Substitutions in an antibody Fv directed at an EthD domain protein

The binder covered a surface of helices and neighbouring strands on an EthD domain-containing protein from an Acidobacteriota bacterium. All structures here were computed, and every statement about binding came from a prediction, not an experiment.

Target sequence: MCYNHEKNNGGNIMYVIRNVFKCKPGKAKAAIDKFKAAHALMSDMNLGERILVDEVASFWTVVVEVTVDDLAAFGQAMQDRGSREDVQSAMSGYMDLVDSGYREVFRVA

Starting antibody: VH: QVQLVQSGAEVKKPGSSVKVSCKASGGTRHDDIISWVRQAPGQGLEWMGRIDIFFELINYAQKFQGRVTITADKSTSTAYMELSSLRSEDTAVYYCAREFSDGGIFPGPWGIDVWGQGTAVTVSS VL: DIQMTQSPSSLSASVGDRVTITCRASQSIKNRLSWYQQKPGKAPKLLIYAATKLQSGVPSRFSGSGSGTDFTLTITSLQPEDFATYYCQQTYSSLTTFGQGTKVEIK

Modelled complex:
Amino acid sequence: MCYNHEKNNGGNIMYVIRNVFKCKPGKAKAAIDKFKAAHALMSDMNLGERILVDEVASFWTVVVEVTVDDLAAFGQAMQDRGSREDVQSAMSGYMDLVDSGYREVFRVA
Amino acid sequence: QVQLVQSGAEVKKPGSSVKVSCKASGGTRHDDIISWVRQAPGQGLEWMGRIDIFFELINYAQKFQGRVTITADKSTSTAYMELSSLRSEDTAVYYCAREFSDGGIFPGPWGIDVWGQGTAVTVSS
Amino acid sequence: DIQMTQSPSSLSASVGDRVTITCRASQSIKNRLSWYQQKPGKAPKLLIYAATKLQSGVPSRFSGSGSGTDFTLTITSLQPEDFATYYCQQTYSSLTTFGQGTKVEIK
Repeated sequence: MCYNHEKNNGGNIMYVIRNVFKCKPGKAKAAIDKFKAAHALMSDMNLGERILVDEVASFWTVVVEVTVDDLAAFGQAMQDRGSREDVQSAMSGYMDLVDSGYREVFRVA
Repeated sequence: QVQLVQSGAEVKKPGSSVKVSCKASGGTRHDDIISWVRQAPGQGLEWMGRIDIFFELINYAQKFQGRVTITADKSTSTAYMELSSLRSEDTAVYYCAREFSDGGIFPGPWGIDVWGQGTAVTVSS
Repeated sequence: DIQMTQSPSSLSASVGDRVTITCRASQSIKNRLSWYQQKPGKAPKLLIYAATKLQSGVPSRFSGSGSGTDFTLTITSLQPEDFATYYCQQTYSSLTTFGQGTKVEIK
């Protein structure tokens, strides 16, 4: 769902959340497939998800990027959804595809 | 290279409260999920609760619900744990600990990779 | 809450021995299990995460196995610095819990 920000009484701040995965050699495609499957199970959230891969960057890098306007609500929603059995099944085995990862959060200027 | 530095040892009377601080320093901060874990003399590790400092999401272990309050100050990268209505069995070393994250879409802790030095709290009459 | 039960509570072993410690969850936790080592007077140290993955800097004589409800930490060729207490932790639930610990003592 796209937000309508008609007023700027402190409600117009947007954040970009980047989940960066450093995948094992040759395993990025499989990781992307799992991320897409999990995203499909949450189609009701309208996350505006983008999946990026390395073009000129560290090899086998996958970035899952979302834009949100309420970090606490997003964090709570992701904690709640991450515990669902269907989501865990879709993500099953993804840790074997990934060497490491980290999260970055940017505020849209 | 992240370090967690806790406030110093405390001696408390039964019925009082204690508030322990935990400051994260060093390195670049990306995912700060701080757990609080205590260990009574000769006993095992007991998880008390956590705060995701960035999202301000808090979870408490059922045993401590109602007595523990976990907070954080984003501007100083400091987490706090306050335990009220202290009893002698609350005598323990209290650790803050950073939960390890691998950057998953559904970030959850995979374990604790950085521990503070511990804060000894003694509750005695 | 998900209960984590370790076995044995303690054991005695000699340098060079193979040591096996088990951890059982009261329900499936998939692979969301970590192992820690703690020496007296020190904070715990992460050894294994995601049931089988070795933390950076941990010697290869440590290994983890299992999934679901039954998990094992194995130390091949026990060294003098390995005498410590070991804890498992489930990280499947937002209400994480530790096992009660296993003390490994020198025989």

Heavy and light chain residues carry the prefixes H: and L:, numbered sequentially along each chain, and target residues have no prefix. Each trial was compared with the reference, the best design up to that point. Substitutions came in pairs, so individual contributions could only be inferred.

Trial 1 changed H:Leu57 to Thr in CDR-H2 and H:Gly103 to Arg in CDR-H3, and predicted binding was essentially unchanged. The leucine had rested against Gly75 and Gln76, while the glycine had only grazed the target's strands. The variant could not be placed reliably, leaving its contacts unknown, and the reference stood.

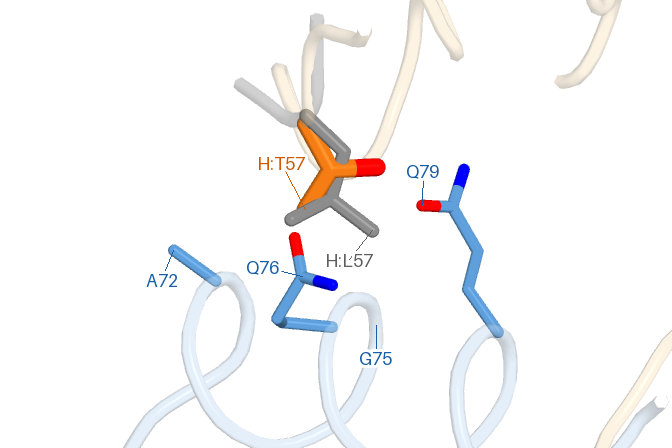
H:Leu57 to Thr near Gly75 and Gln76, with the old side chain gray, the new one orange and target residues blue. In every panel, a dashed line is a polar contact in that particular model; the text follows the consensus of the predictions, so the two can differ.

Trial 2 changed H:Asn59 to Leu in CDR-H2 and L:Tyr92 to Phe in CDR-L3. Predicted binding was reduced, and the pair was dropped. The original residues had hydrogen-bonded to Gln79 and Gln88, respectively. Neither replacement side chain can form such bonds, a plausible cost, although the new pose was uncertain.

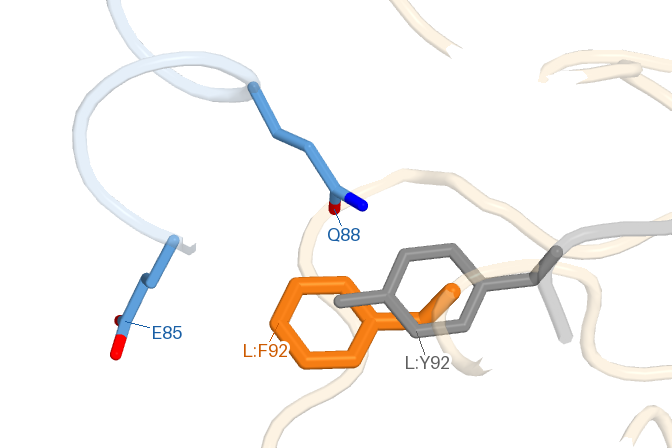
L:Tyr92 to Phe near Glu85 and Gln88.

In trial 3, H:Gly103 to Phe and L:Thr52 to Lys, in CDR-L2, were predicted to boost binding, and this became the reference. Where glycine had offered no side chain, the ring lay against Val98, Ser100 and Gly101. Neither residue at L:52 made a stable contact, so the added packing was the likelier explanation.

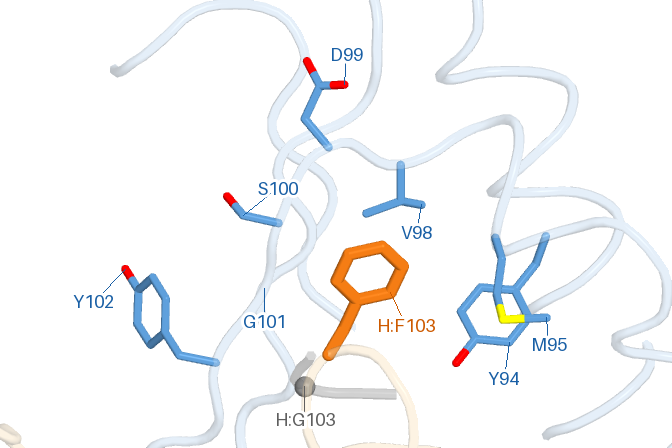
H:Gly103 to Phe beside Val98, Ser100 and Gly101.

Trial 4 changed H:Asp102 to Ile in CDR-H3 and L:Ser94 to Asp in CDR-L3, which was predicted to diminish binding. In the reference, the aspartate touched Met95 and its backbone bonded to Tyr94, while the serine met Gln79. No dependable pose emerged to explain the decline, and neither substitution was kept.

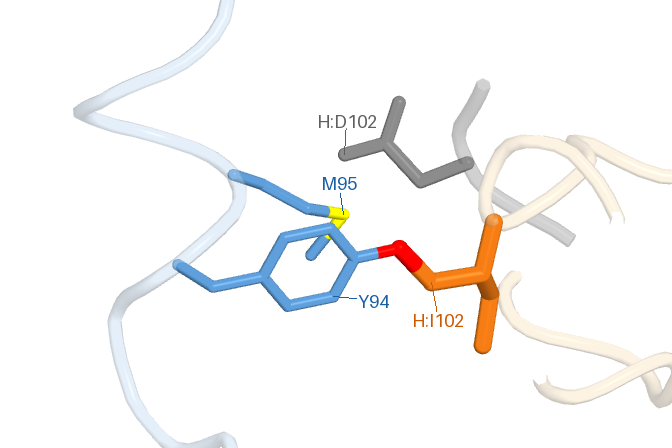
H:Asp102 to Ile near Tyr94 and Met95.

With H:Phe54 to Leu in CDR-H2 and L:Lys30 to Phe in CDR-L1, trial 5 improved predicted binding. The smaller leucine kept contact with Val105 but lost Leu71. The new phenylalanine gave up a salt bridge to Glu85 and instead lay against Glu85 and Gln88, suggesting that a ring could usefully cover the carbon portions of these polar side chains. Both substitutions were carried forward.

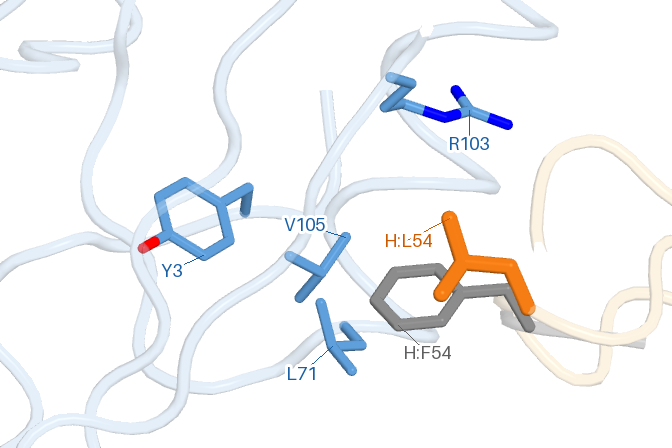
H:Phe54 to Leu near Leu71 and Val105.

Trial 6 changed H:Phe55 to Asn in CDR-H2 and H:Ile105 to Thr in CDR-H3. Predicted binding fell sharply, and the pair was discarded. The phenylalanine had occupied a patch formed by Ile17, Leu71, Phe74 and Gly75, and the isoleucine had met Val64 and Met78. The new pose was unreliable, but smaller, polar side chains would be expected to suit these greasy surfaces poorly.

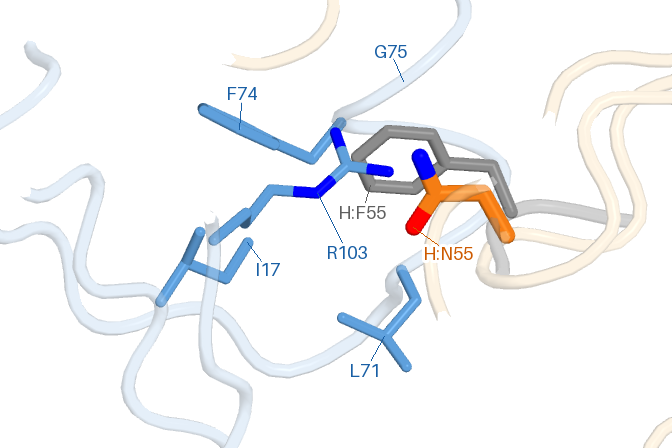
H:Phe55 to Asn near Ile17, Leu71, Phe74 and Gly75.

Trial 7 combined H:Phe55 to Trp with L:Tyr49 to Ala in the framework, and was predicted to diminish binding. Tryptophan may have fitted the phenylalanine's patch less well, and alanine removed a ring that had touched Met95. Without a trustworthy pose, both explanations remained tentative. The reference was retained.

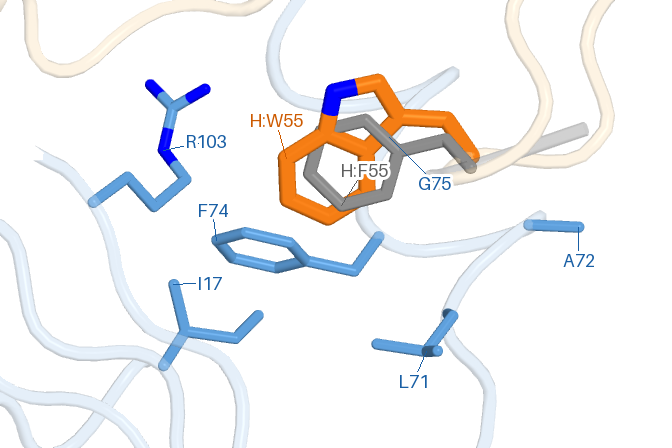
H:Phe55 to Trp near Ile17, Leu71, Phe74 and Gly75.

In trial 8, H:Asn59 to Gln and H:Phe106 to Met, in CDR-H3, reduced predicted binding and were set aside. The longer glutamine only brushed Gln79, losing the hydrogen bond. Phenylalanine had reached Phe35, Ala38, Met42 and Met91, whereas methionine met only Gln88 and Met91, apparently filling this hydrophobic region less fully.

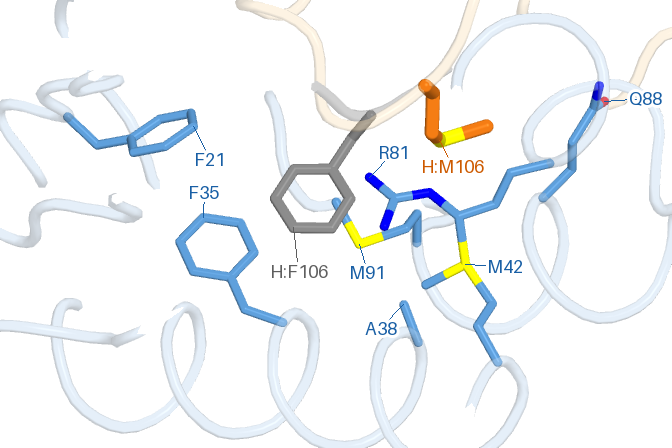
H:Phe106 to Met near Phe35, Ala38, Met42, Gln88 and Met91.

Trial 9 changed H:Asp102 to Val and H:Trp110 to Gln, both in CDR-H3. Predicted binding declined, so the reference stayed. Valine, like the aspartate by this stage, made only glancing contact. Glutamine still touched Met95, but probably covered it less well than tryptophan's broad ring.

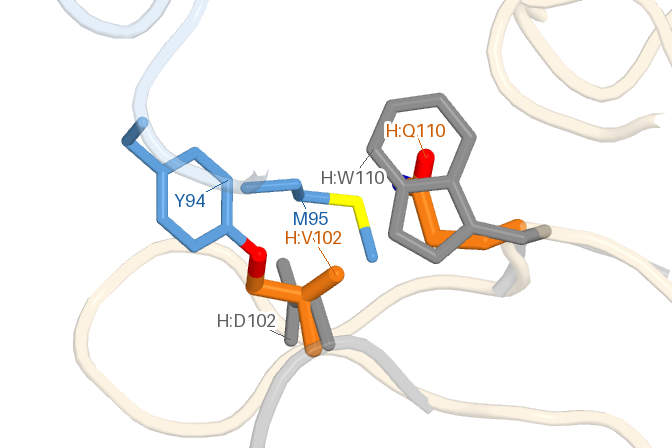
H:Asp102 to Val and H:Trp110 to Gln near Tyr94 and Met95.

Trial 10, H:Phe55 to Leu with H:Leu57 to Gln, was predicted to diminish binding and was not adopted. The glutamine added hydrogen bonds to Gln76, but the new leucine touched only Gly75, leaving Ile17, Leu71 and Phe74 behind. The polar gains seemingly could not repay the lost hydrophobic contact.

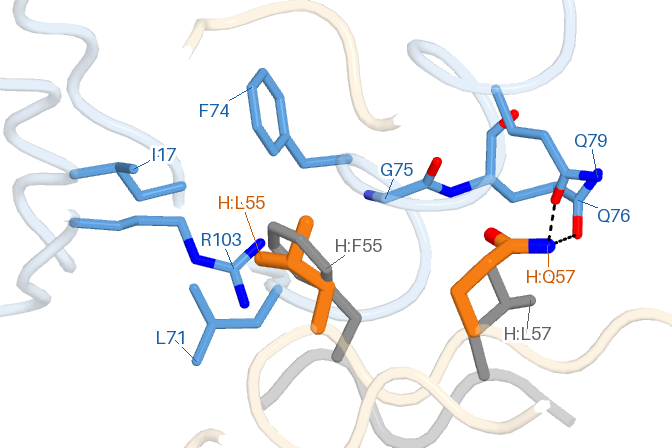
H:Phe55 to Leu and H:Leu57 to Gln near Ile17, Leu71, Phe74, Gly75 and Gln76.

Trial 11 changed H:Asp102 to Asn and H:Gly108 to Leu, both in CDR-H3. Predicted binding improved greatly, making this the reference. Whereas aspartate had skimmed Tyr94, asparagine bonded to the backbone of Gly101 and lay against Tyr102. Its amide can donate a hydrogen bond, which aspartate, isoleucine and valine side chains normally cannot. The leucine reached Gly82 from a position that had lacked stable contact. H:Ser101 also gained hydrogen bonds to Arg103, while H:Phe106 left Ala38 and Met91, so the benefit may have involved a wider repositioning of the loop.

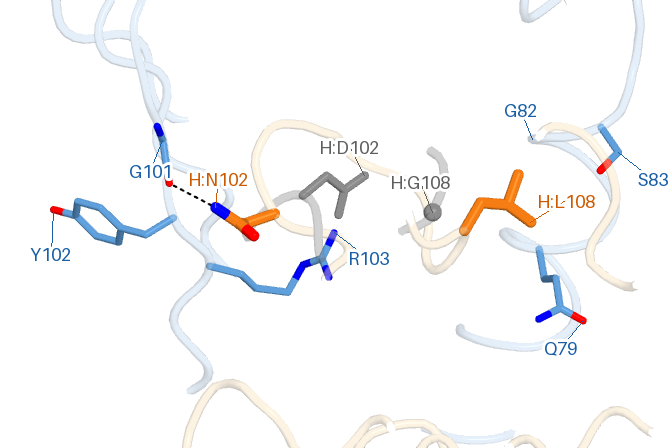
H:Asp102 to Asn and H:Gly108 to Leu near Gly82, Gly101 and Tyr102, with the old binder overlaid on the new pose.

In trial 12, H:Phe103 to Leu and L:Asn31 to Glu, in CDR-L1, were predicted to boost binding, and both were kept. Leucine preserved the phenylalanine's backbone bond to Tyr94 and its contacts with Met95, Ser100 and Gly101, so a ring appeared unnecessary. Asparagine had scarcely reached Met95, whereas glutamate formed a hydrogen bond with Ser92, a possible source of the gain.

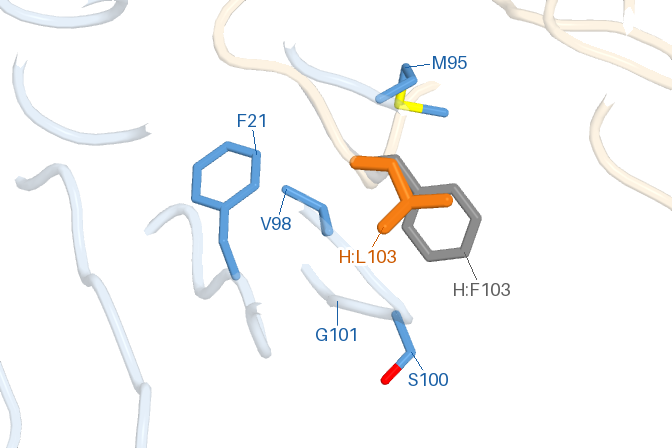
H:Phe103 to Leu beside Met95, Ser100 and Gly101.

Trial 13 changed L:Lys52 to Arg and L:Ser93 to Ile, in CDR-L3, leaving predicted binding about the same. The lysine had by now formed a salt bridge with Asp96, which arginine reproduced. Isoleucine, like serine, hardly met Ser83. The reference remained in place.

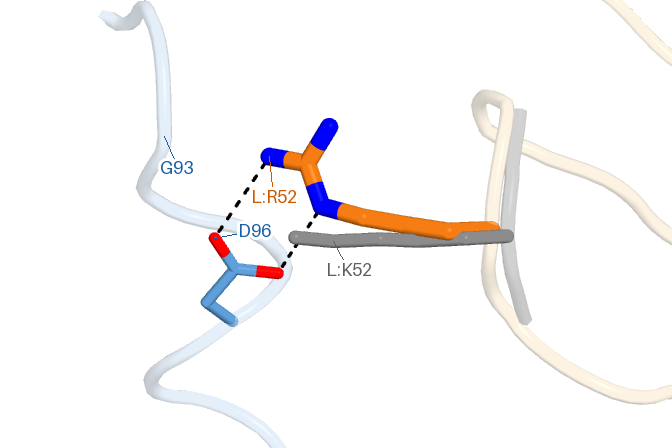
L:Lys52 to Arg near Gly93 and Asp96.

Trial 14 paired H:Leu103 to Asn with H:Trp110 to Leu, and predicted binding was greatly reduced. Asparagine kept the backbone bond to Tyr94 and leaned on that residue, but lost Met95, Ser100 and Gly101. The leucine at H:110 retained Met95 but lost Tyr94, and the backbone bond from H:Ser101 to Arg103 disappeared. Thinner hydrophobic coverage probably contributed, and the pair was rejected.

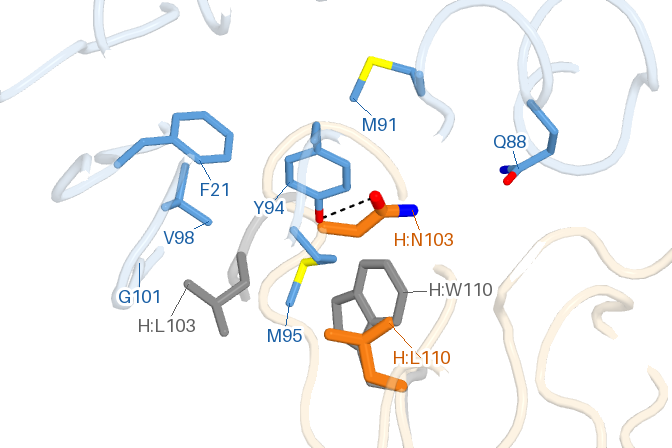
H:Leu103 to Asn and H:Trp110 to Leu near Tyr94, Met95 and Gly101.

Trial 15 combined H:Trp110 to Leu with L:Lys53 to Phe in CDR-L2, and was predicted to diminish binding. The leucine again missed Tyr94. Phenylalanine touched Met95 and Asp96 but could not replace the lysine's hydrogen bonds to the backbones of Met95 and Val98. Neither was kept. The milder decline than in trial 14 suggested that H:Leu103 to Asn had been more costly than L:Lys53 to Phe.

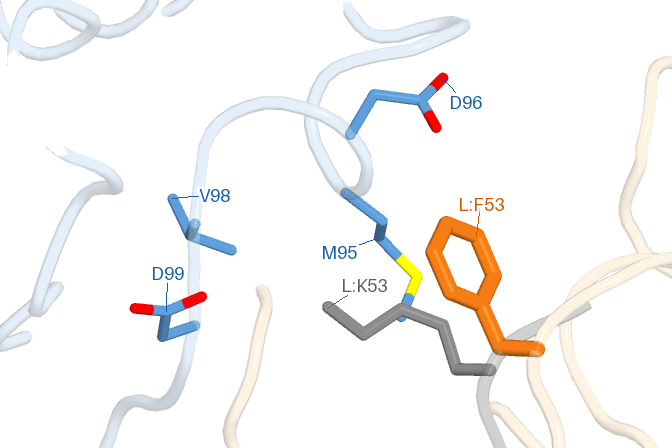
L:Lys53 to Phe near Met95, Asp96 and Val98.

Trial 16 changed H:Asn102 to Pro and L:Ile29 to Val, in CDR-L1. Predicted binding was reduced, and the reference held. Proline, which donates no hydrogen bonds and constrains the backbone, lost the contacts with Gly101 and Tyr102, and neighbouring H:Ser101 let go of Arg103. Neither residue at L:29 engaged the target steadily, pointing to proline as the likelier cause.

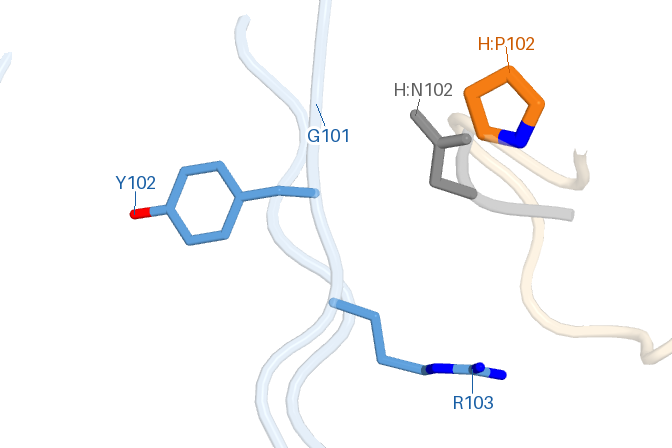
H:Asn102 to Pro near Gly101, Tyr102 and Arg103.

The best design came from trial 12, with a confidently modelled interface and predicted binding far above the start. It carried H:Leu54, H:Asn102, H:Leu103, H:Leu108, L:Phe30, L:Glu31 and L:Lys52.

Final antibody: VH: QVQLVQSGAEVKKPGSSVKVSCKASGGTRHDDIISWVRQAPGQGLEWMGRIDILFELINYAQKFQGRVTITADKSTSTAYMELSSLRSEDTAVYYCAREFSNLGIFPLPWGIDVWGQGTAVTVSS VL: DIQMTQSPSSLSASVGDRVTITCRASQSIFERLSWYQQKPGKAPKLLIYAAKKLQSGVPSRFSGSGSGTDFTLTITSLQPEDFATYYCQQTYSSLTTFGQGTKVEIK

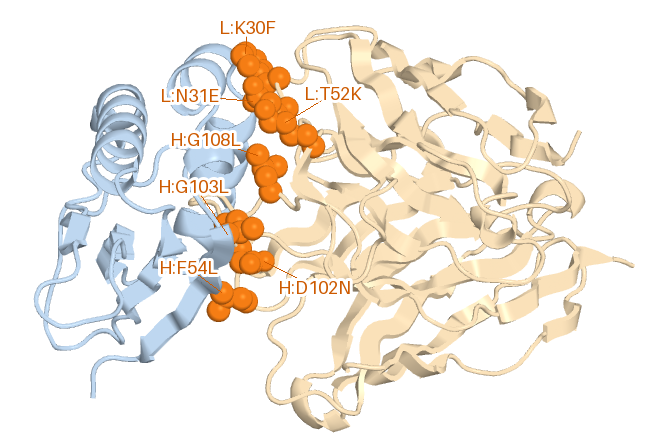
The final complex, with the target pale blue, the binder pale orange and side chains differing from the start shown as orange spheres.

On this target, the predictions favored hydrophobic side chains at the core: phenylalanine at H:55 against Ile17, Leu71 and Phe74, isoleucine at H:105 against Phe21 and Val64, phenylalanine at H:106 against Met42, Met78 and Val87, and leucine at H:103 with tryptophan at H:110 around Met95. H:Leu108 and L:Phe30 extended that coverage.

Around the core, they favored well-placed polar groups: H:Ser101 and H:Asn102 along the strand from Gly101 to Arg103, H:Asn59 at Gln79, L:Glu31 at Ser92, L:Tyr92 near Ser83 and Glu85, L:Lys53 at the backbone of Met95 and Val98, and either lysine or arginine at L:52 facing Asp96. Within the limits of paired substitutions, they argued against replacing H:Phe55, making the other core side chains smaller or polar, putting branched hydrophobic residues or proline at H:102, and stripping the hydrogen-bonding groups from H:59, L:53 or L:92.